# A nanobody against a phage tail assembly protein

A lone tryptophan, the only one in the target sequence, sat on a helix of this phage tail assembly protein from Burkholderiaceae. The site around it took in helices, strands and loops, mixing small hydrophobic side chains with polar and charged ones.

Target sequence: MADDKKKRREPTPDTLTIELSKTITLGGGGDDTVYTEIVLHEPNLDQLSTFIKKAAKEGALEAMKWLVSSVSAVPLNVLAKVGVRDYYKAQNYLTEFISPPDEDDPEGNGEGSPESGSTPSD

Starting nanobody: EVQLVESGGGLVQPGRSLTLSCAASGFTISDYTLGWYRQAPGKQRELVAAIGDDVTNSADSVKGRFTISRDNAKNSIYLQMNSLRPEDTALYYCAAHSIDTDEDPYWGQGTQVTVSS

A model of the two together, with the target as the first chain:
């Protein structure tokens, strides 16, 4: 059966590992501690609720920093040193859960244009 | 007054299991993100596993073998270590990071795990 085109979207994974482009080193506790990766987990409803409240009170960036910390168990002072490209990977992943999914096709055209080169299969 | 006390380390054979405990006093762990860290000889200390409220994660090197857990009623966290290997030999530390402040984390003194035949 040729249903593969309709099922090519993969669900967002429940975890995401981000390898940091720069190792982060923090002092304290008698020696340096290194972070080379951040592992993010899908937020639960309480985390989403807290994020929404923080975004309204403190702004979207501060709320998202908190959410990344909450779902990764990485301290805020470590996240403050994370490069922006790595941070955007975290933000993009979490946004899949924060925003409700679009409906099937928010502006589906139905039939294709008459001059389209695509040829539908049955 | 604030203390984190690790226990449960020891000498074990490869392939065996061990459970580490970290008991906190002087503060309530429910307001903290806690983690297990390890420092092998000649290496920098690295994160092994961390736990927030319901969320856990583990370093790739221990994924599937180590499990962190939290018991707020006992004010403690645990690390279940299965399928131990010689490269897991390290001094294991518990640490607590406040959710709401930028204060330095609290650290325990560590418990030694040695995996050797």
């Amino acid at each position: 059966m040729a249903d593969d085109k309709k099922k090519r979207r993969e669900p967002t994974p429940d975890t995401l590992t981000i390898e940091l482009s720069k190792t982060i080193t923090l002092g304290g506790g008698g020696d340096d501690t290194v972070y080379t990766e951040i592992v993010l987990h899908e937020p639960n409803l309480d985390q989403l609720s807290t994020f929404i409240k923080k975004a309204a009170k403190e702004g979207a960036l501060e709320a998202m920093k908190w959410l990344v910390s909450s779902v990764s168990a990485v301290p805020l002072n470590v996240l403050a040193k994370v490069g922006v490209r790595d941070y955007y990977k975290a933000q993009n992943y979490l946004t899949e859960f924060i925003s409700p999914p679009d409906e099937d096709d928010p502006e589906g055209n139905g039939e294709g244009s008459p001059e389209s080169g695509s040829t539908p299969s049955d | 007054e604030v203390q984190l006390v690790e226990s449960g380390g020891g000498l074990v054979q490869p392939g065996r299991s061990l459970t580490l405990s970290c008991a906190a006093s002087g503060f309530t762990i429910s307001d903290y993100t806690l983690g297990w860290y390890r420092q092998a000889p000649g290496k920098q200390r690295e994160l092994v596993a961390a736990i927030g409220d319901d969320v856990t994660n583990s370093a790739d090197s221990v994924k599937g073998r180590f499990t962190i857990s939290r018991d707020n009623a006992k004010n403690s966290i645990y690390l279940q270590m299965n399928s131990l290997r010689p490269e897991d030999t390290a001094l294991y530390y518990c640490a607590a990071h406040s959710i709401d402040t930028d204060e330095d984390p609290y650290w325990g003194q560590g418990t030694q795990v040695t995996v050797s035949s």

All structures and outcomes here were computed rather than measured, with each verdict on binding predicted from the score of a modeled interface. Numbering runs sequentially along each chain, not by an antibody scheme, and residues belong to the binder unless marked as the target's.

At the start, the nanobody used its framework as well as its three variable loops, the CDRs. Framework residues Y37, Q39, Q44, R45 and W107 met the target's stretch from G28 to Y35. CDR1 and CDR2 converged on target A73, and CDR3 reached target P75. Each step applied one or more swaps to the running best.

## CDR1 and CDR2 around target A73

Step 1 made the swap T33→V in CDR1, where the threonine rested against target A73. By the score the two designs were about level, and the starting design stayed. Valine, similar in shape, kept that contact, while Q39 added packing against target D31. The threonine hydroxyl probably contributed little.

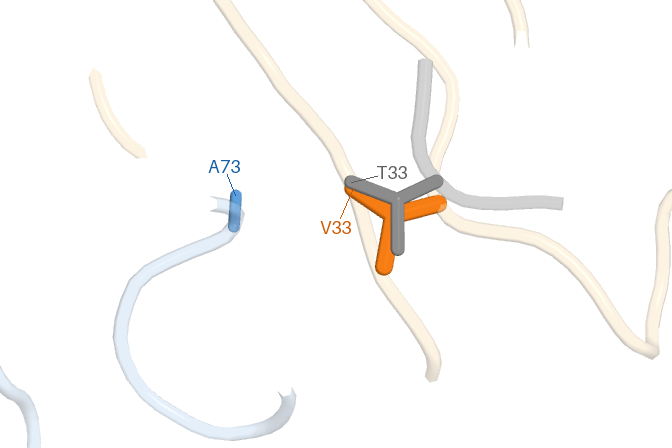
T33→V beside target A73, with the old side chain in gray, the new one in orange and target residues in blue. Dashes in these pictures mark polar contacts in a single prediction; the discussion ignores those that don't recur across predictions.

Step 2, D54→G, removed a CDR2 side chain that hydrogen-bonded to target N44. The score hardly moved, so the swap was not adopted. Glycine made no lasting contact, suggesting that the bond had been worth little, as is common when water can take a partner's place.

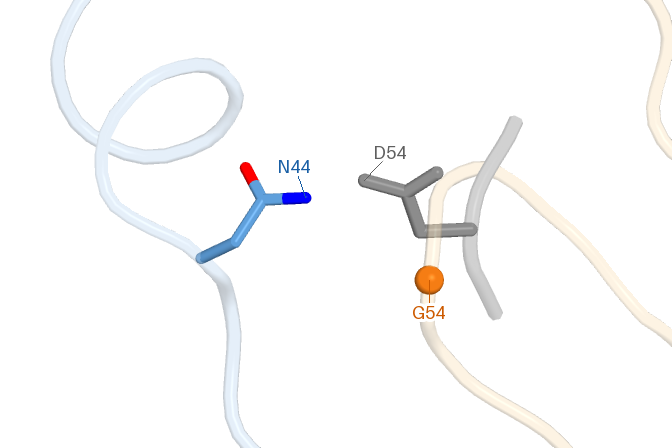
D54→G near target N44.

Step 3 combined A50→D + I51→V + D102→F. In CDR2, A50 packed against target A73 and I51 grazed it, while D102 in CDR3 grazed target L76. The variant was far inferior by the score and was dropped. It could not be placed reliably on the target. Pressing a carboxylate against an alanine methyl group was a plausible cause, although the three swaps were not separated.

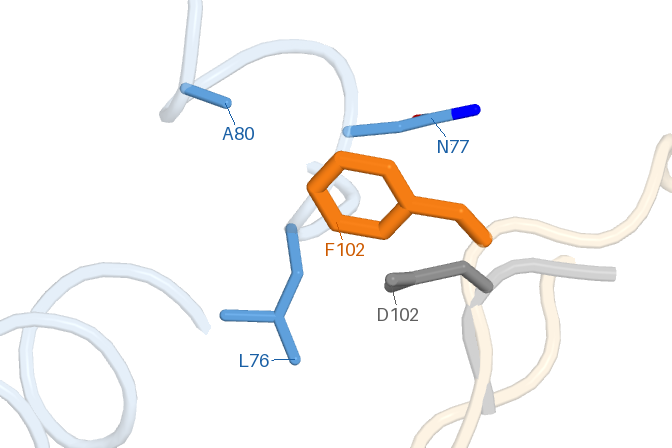
D102→F near target L76, N77 and A80, with the variant laid onto the earlier pose.

Step 4 tried S58→Y at a CDR2 serine that lightly touched target E37 and V39. This design proved superior by the score and became the running best. The tyrosine only brushed target E37, but elsewhere V55 gained packing against target A73, N57 a hydrogen bond to target H41, and D102 packing against target L76. The benefit may therefore have been indirect, through a small change in how the nanobody sat.

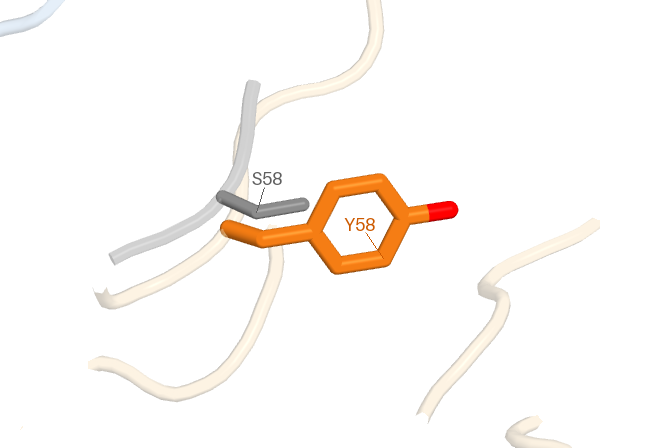
S58→Y, with no target residue close enough to be drawn.

Step 5 brought G52→V + T101→A + D104→N, at residues that skimmed target A73, L76 and N77, respectively. The result, far inferior by the score, was discarded. V52 brushed target S70, A101 stayed near target L76, and N104 hydrogen-bonded to target N77, but V55 lost its packing against target V71 and A73. A branched side chain in place of glycine may have displaced CDR2, though no swap was tested alone.

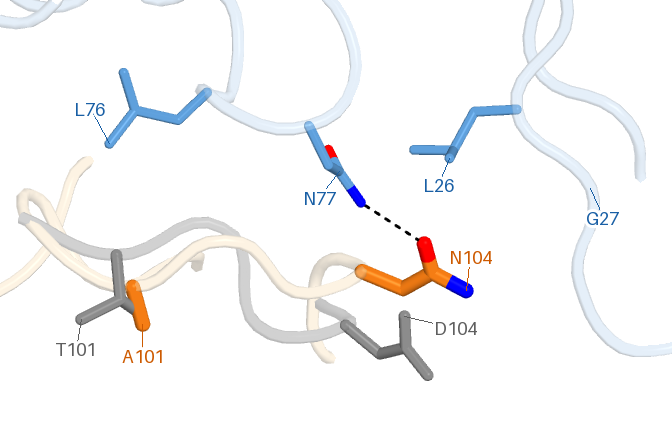
D104→N + T101→A with target L26, G27, L76 and N77.

Step 6 was N57→W. This CDR2 asparagine hydrogen-bonded to target H41 and to the backbone of target V39 and S72, and also lay against that valine. By the score the variant was far inferior, and N57 stayed. No trustworthy pose emerged. A small amide can both donate and accept hydrogen bonds in a tight space, and the bulky indole probably could neither fit there nor replace them.

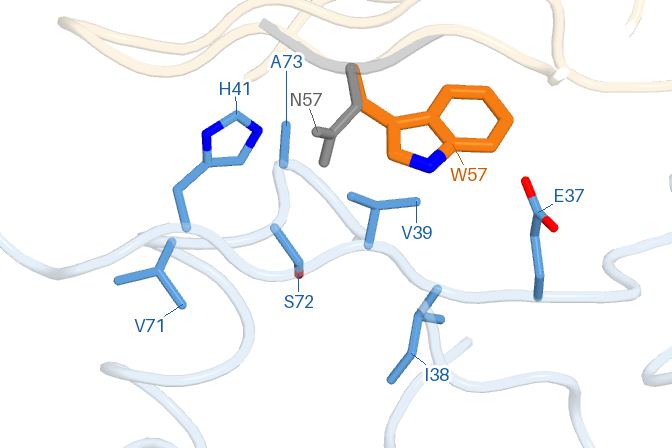
N57→W laid onto the earlier pose, among target residues including V39, H41 and S72.

## CDR3 between target W66 and N77

Step 7 introduced D104→T at a CDR3 aspartate that only just reached target N77. It came out inferior by the score and was not kept. Threonine had no steady partner on the target, and so small a change in contacts did not explain the result.

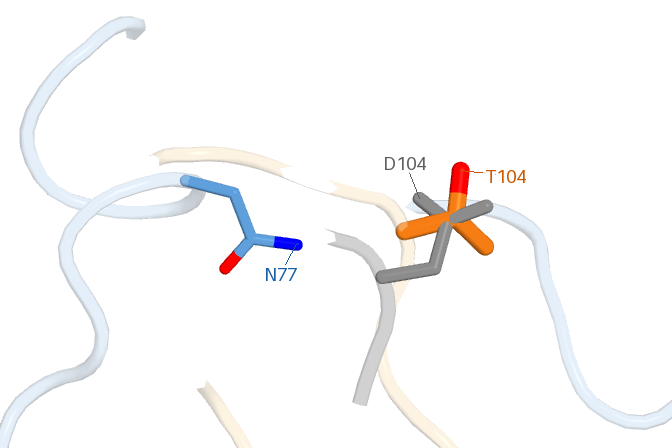
D104→T near target N77.

Step 8, H97→N, replaced a CDR3 ring that leaned on target P75. The score marked this variant inferior, so histidine remained. Asparagine still met the proline, but V55 lost its packing against target A73. A smaller, polar side chain probably offered less to the proline's nonpolar ring.

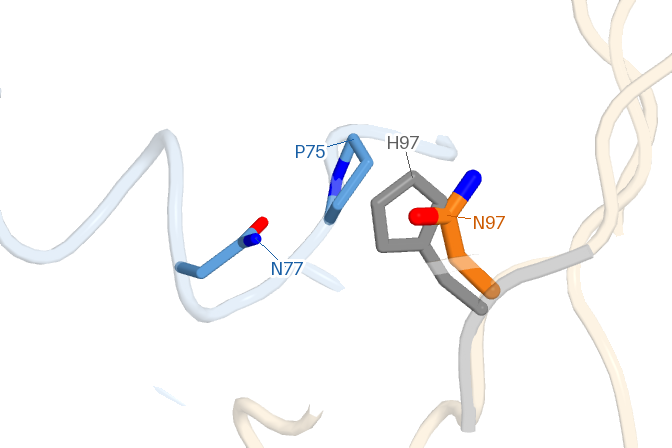
H97→N beside target P75 and N77.

Step 9 joined I99→L + D100→F + D104→E. I99 had grazed target W66 and L76, D100 had formed a salt bridge with target K54, and D104 had brushed target N77. The combination was inferior by the score and was set aside. L99 and F100 merely skimmed target L76, and E104 found no stable contact. The loop seemed to have given up a charge pair without gaining packing in return.

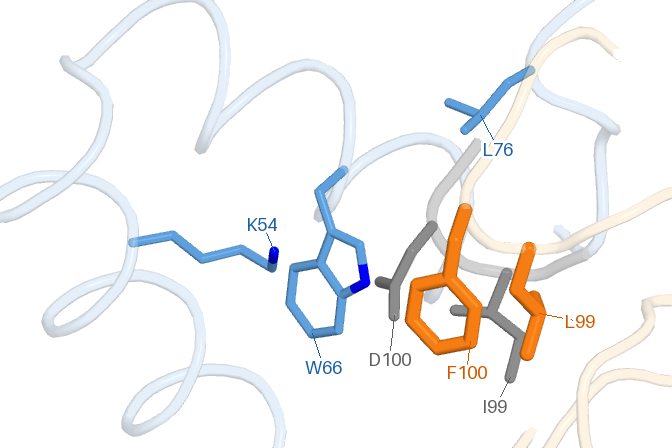
D100→F + I99→L with target K54, W66 and L76.

Step 10 paired H97→F + D102→E, where the histidine lay on target P75 and the aspartate against target L76 and N77. Superior by the score, the pair entered the running best. F97 spread across target A73, V74 and P75, while E102 kept the contact with target L76 and formed a salt bridge with target K65. I99 also gained packing against target S69 and S70, and D104 a hydrogen bond to target N77. A nonpolar ring plausibly suited the hydrophobic patch, and glutamate's extra methylene could have brought the lysine within reach, but neither swap could be credited alone.

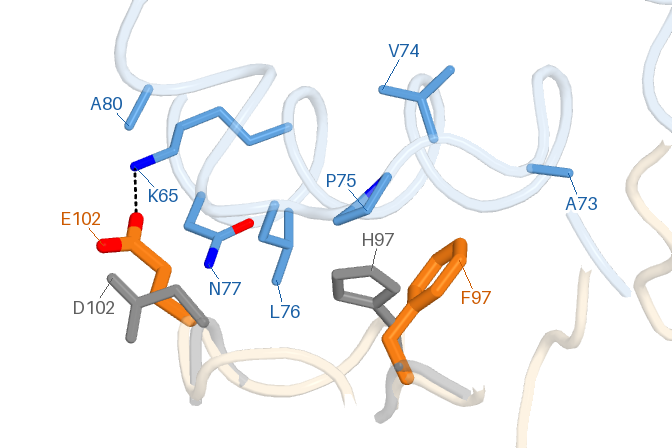
H97→F + D102→E among target residues including K65, A73, V74, P75 and L76.

## CDR2 and CDR3 along the target's helices

Step 11 tested D54→S + I99→Y + D100→F. D54 hydrogen-bonded to target N44, I99 lay against target W66, S69 and S70, and D100 paired with target K54 while hydrogen-bonding to target W66. This design was far inferior by the score and went no further. S54 bonded to target N44 and Q47, but Y99 packed only against target S70, and F100 scarcely reached target K54 and L76. F97 also lost target V74, and D104 its bond to target N77. The scattered losses suggested a poorly seated CDR3.

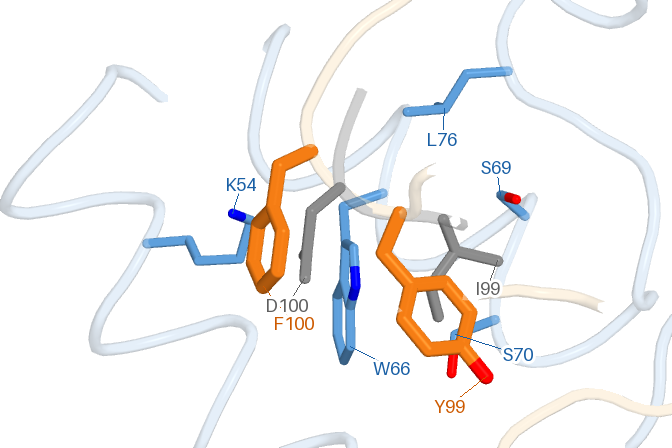
I99→Y + D100→F with target K54, W66, S69, S70 and L76.

Step 12 took I99→Y alone, replacing the isoleucine that rested on target W66, S69 and S70. By the score it was inferior, leaving the running best unchanged. The tyrosine only grazed target L76, although E102 gained packing against target N77. In this version of the loop, the larger ring apparently could not settle where isoleucine had.

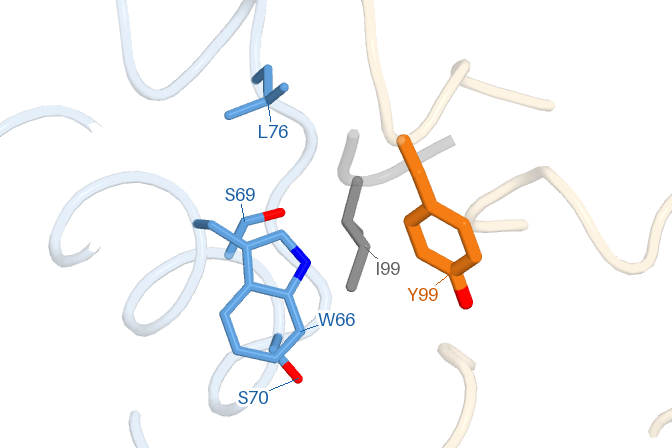
I99→Y with target W66, S69, S70 and L76.

Step 13 made N57→D + D100→N. N57 held its hydrogen bonds to target V39, H41 and S72, and D100 its links to target K54 and W66. The pair was rejected as far inferior by the score, and the modeling gave no dependable pose. Aspartate matches asparagine in size, but its charged side chain cannot donate a hydrogen bond. Together with step 6, this suggested a need for the amide at 57, although losing the charge at 100 may have contributed.

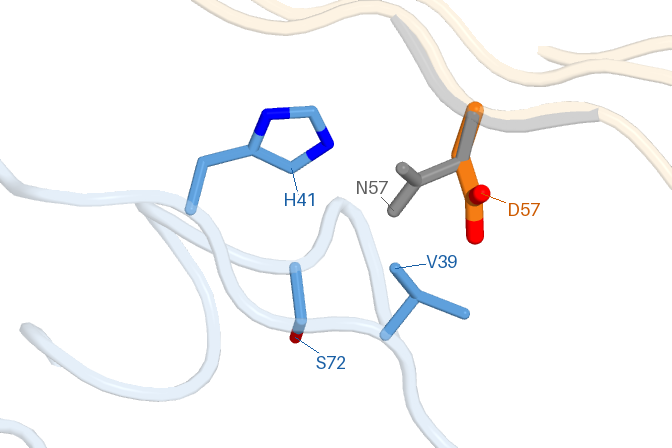
N57→D laid onto the earlier pose, beside target V39, H41 and S72.

Step 14 added three rings with V55→F + I99→F + P105→Y. V55 had nestled against target H41, V71 and A73, I99 had rested on target W66, S69 and S70, and P105 had skimmed target L26 and N77. The score rated the variant far inferior, and it was dropped. F55 now lay against target Q47, W66 and S70, F99 against target W66, and Y105 against target L26. Meanwhile F97 lost target V74, and D100 and D104 lost their hydrogen bonds to target W66 and N77. Phenylalanine may have been too large for the valine's niche, shifting the whole binder.

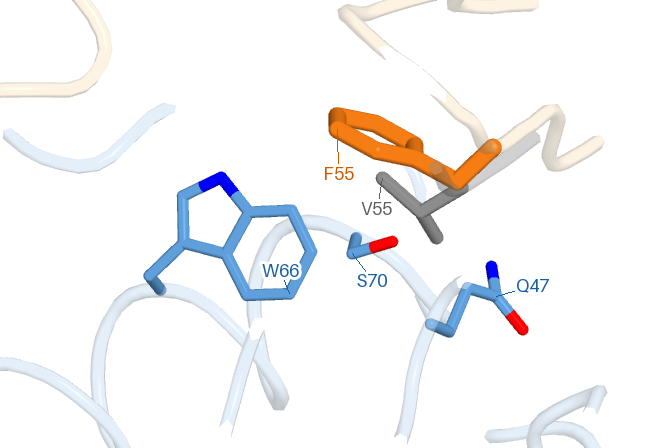
V55→F with target Q47, W66 and S70, the old binder laid onto the new pose.

## CDR3 facing target W66 and P75

Step 15 tried D100→W + E103→D, replacing the aspartate linked to target K54 and W66 and a glutamate that brushed target N77. The outcome was roughly a tie by the score, and neither swap was kept. W100 packed against target T50 and W66. V55 gained target S72, F97 traded target A73 and V74 for target N77, and I99 exchanged packing for a backbone hydrogen bond with target W66. Aromatic packing seemed to offset the lost salt bridge.

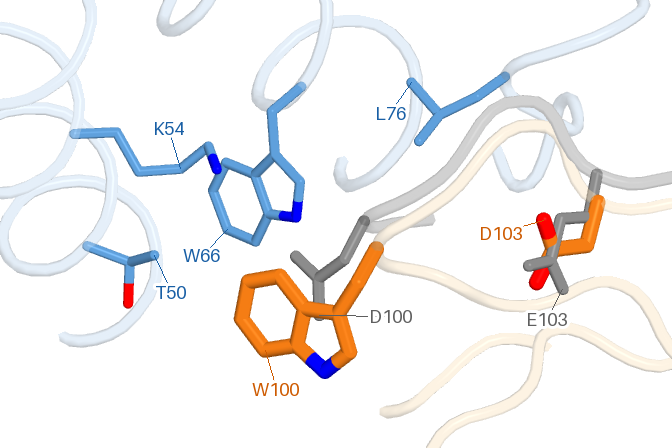
D100→W + E103→D with target T50, K54, W66 and L76.

Step 16 was F97→L + E103→Y. The phenylalanine covered target A73, V74 and P75, while the glutamate lightly touched target N77. The score was about the same, so the running best stood. In a different pose, L97 packed against target P75 and N77 and made a backbone hydrogen bond to the latter, while Y103 had no steady contact. Position 97 perhaps needed hydrophobic bulk more than aromaticity, though the changed pose clouded the comparison.

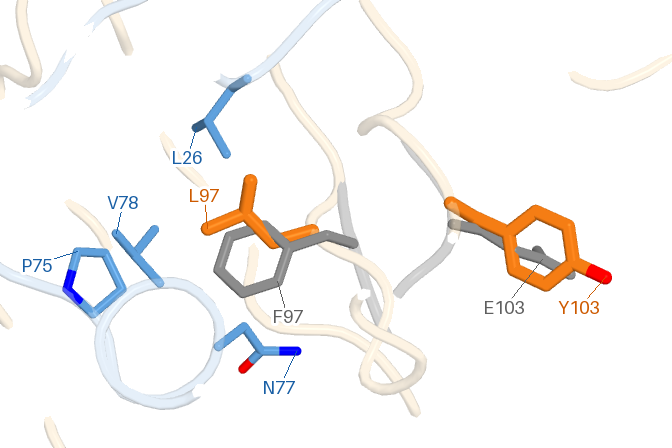
F97→L + E103→Y with target L26, P75, N77 and V78, the old binder laid onto the new pose.

Step 17 combined D53→P + S98→N + D100→F. Neither D53 in CDR2 nor S98 in CDR3 steadily touched the target, whereas D100 engaged target K54 and W66. The trio was superior by the score and was carried forward. P53 and N98 likewise made no lasting contact, and F100 packed against target W66. V55 gained target S72, E102 gained target N77, F97 exchanged target A73 and V74 for target L26, and I99 lost its packing against target W66. Since F100 had also appeared in two inferior designs, its value probably depended on its companions. P53 or N98 may have reshaped the loops, but the contacts could not establish that.

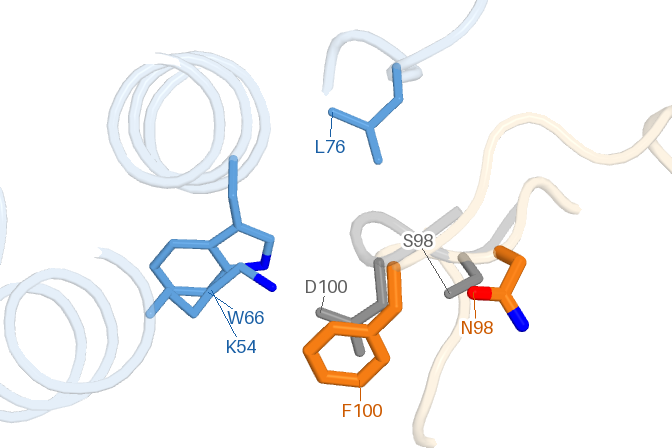
D100→F + S98→N with target K54, W66 and L76.

Step 18 applied I99→Y to this new running best, in which the isoleucine only grazed target W66 and L76. By the score the variant was superior, and it became the running best. Y99 packed against target W66 and S70, with a backbone hydrogen bond to the first and a further hydrogen bond to the second. E102 and E103 gained backbone hydrogen bonds to target N77, although E102 stopped packing against it. The altered loops had probably positioned tyrosine to use both its ring and its polar groups, unlike in step 12. F100 was no guarantee of that fit, since step 11 had also paired it with Y99.

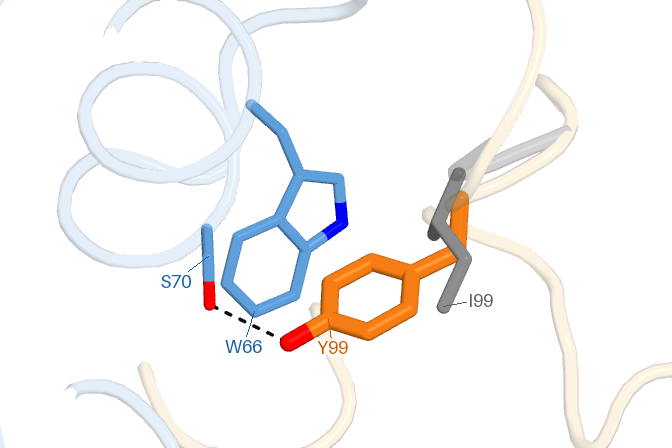
I99→Y beside target W66 and S70.

## The whole interface

The design from step 18 was the best overall and far superior to the start by the score. It carried D53→P + S58→Y + H97→F + S98→N + I99→Y + D100→F + D102→E, and its interface was predicted with confidence.

Final nanobody: EVQLVESGGGLVQPGRSLTLSCAASGFTISDYTLGWYRQAPGKQRELVAAIGPDVTNYADSVKGRFTISRDNAKNSIYLQMNSLRPEDTALYYCAAFNYFTEEDPYWGQGTQVTVSS

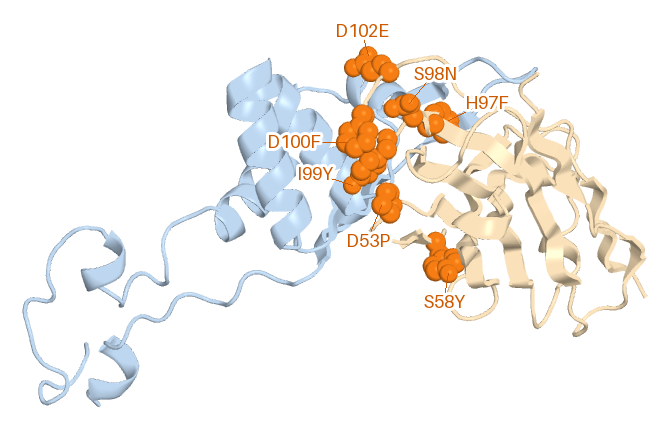
The final complex, with the target in pale blue, the binder in pale orange and the side chains that differ from the start as orange spheres.

The predictions favored a binder with three areas of contact. In the framework, Y37 packed against target T33 and Y35, while Q39 and R45 hydrogen-bonded to the adjoining target loop and strand. These positions were never varied, so their preferences remained untested, as did the effect of D60 lying near the like-charged target E37.

In CDR2, the predictions favored compact side chains: an amide at 57 for target V39, H41 and S72, and a small hydrophobic residue at 55 against target H41 and V71. Tyrosine at 58 helped, apparently indirectly. In CDR3, they favored a hydrophobic residue at 97 on target P75, glutamate at 102 within reach of target K65, and aromatic rings at 99 and 100 around target W66, though that pair was favored only in a design that also had P53 and N98.

The changes to avoid, on these predictions, were bulk or charge at 57, a small polar residue at 97 and replacement of D104. Charge at 50 and added bulk at 52 or 55 were also suspect, though seen only in combinations. At position 99, the preferred side chain depended on the rest of the binder.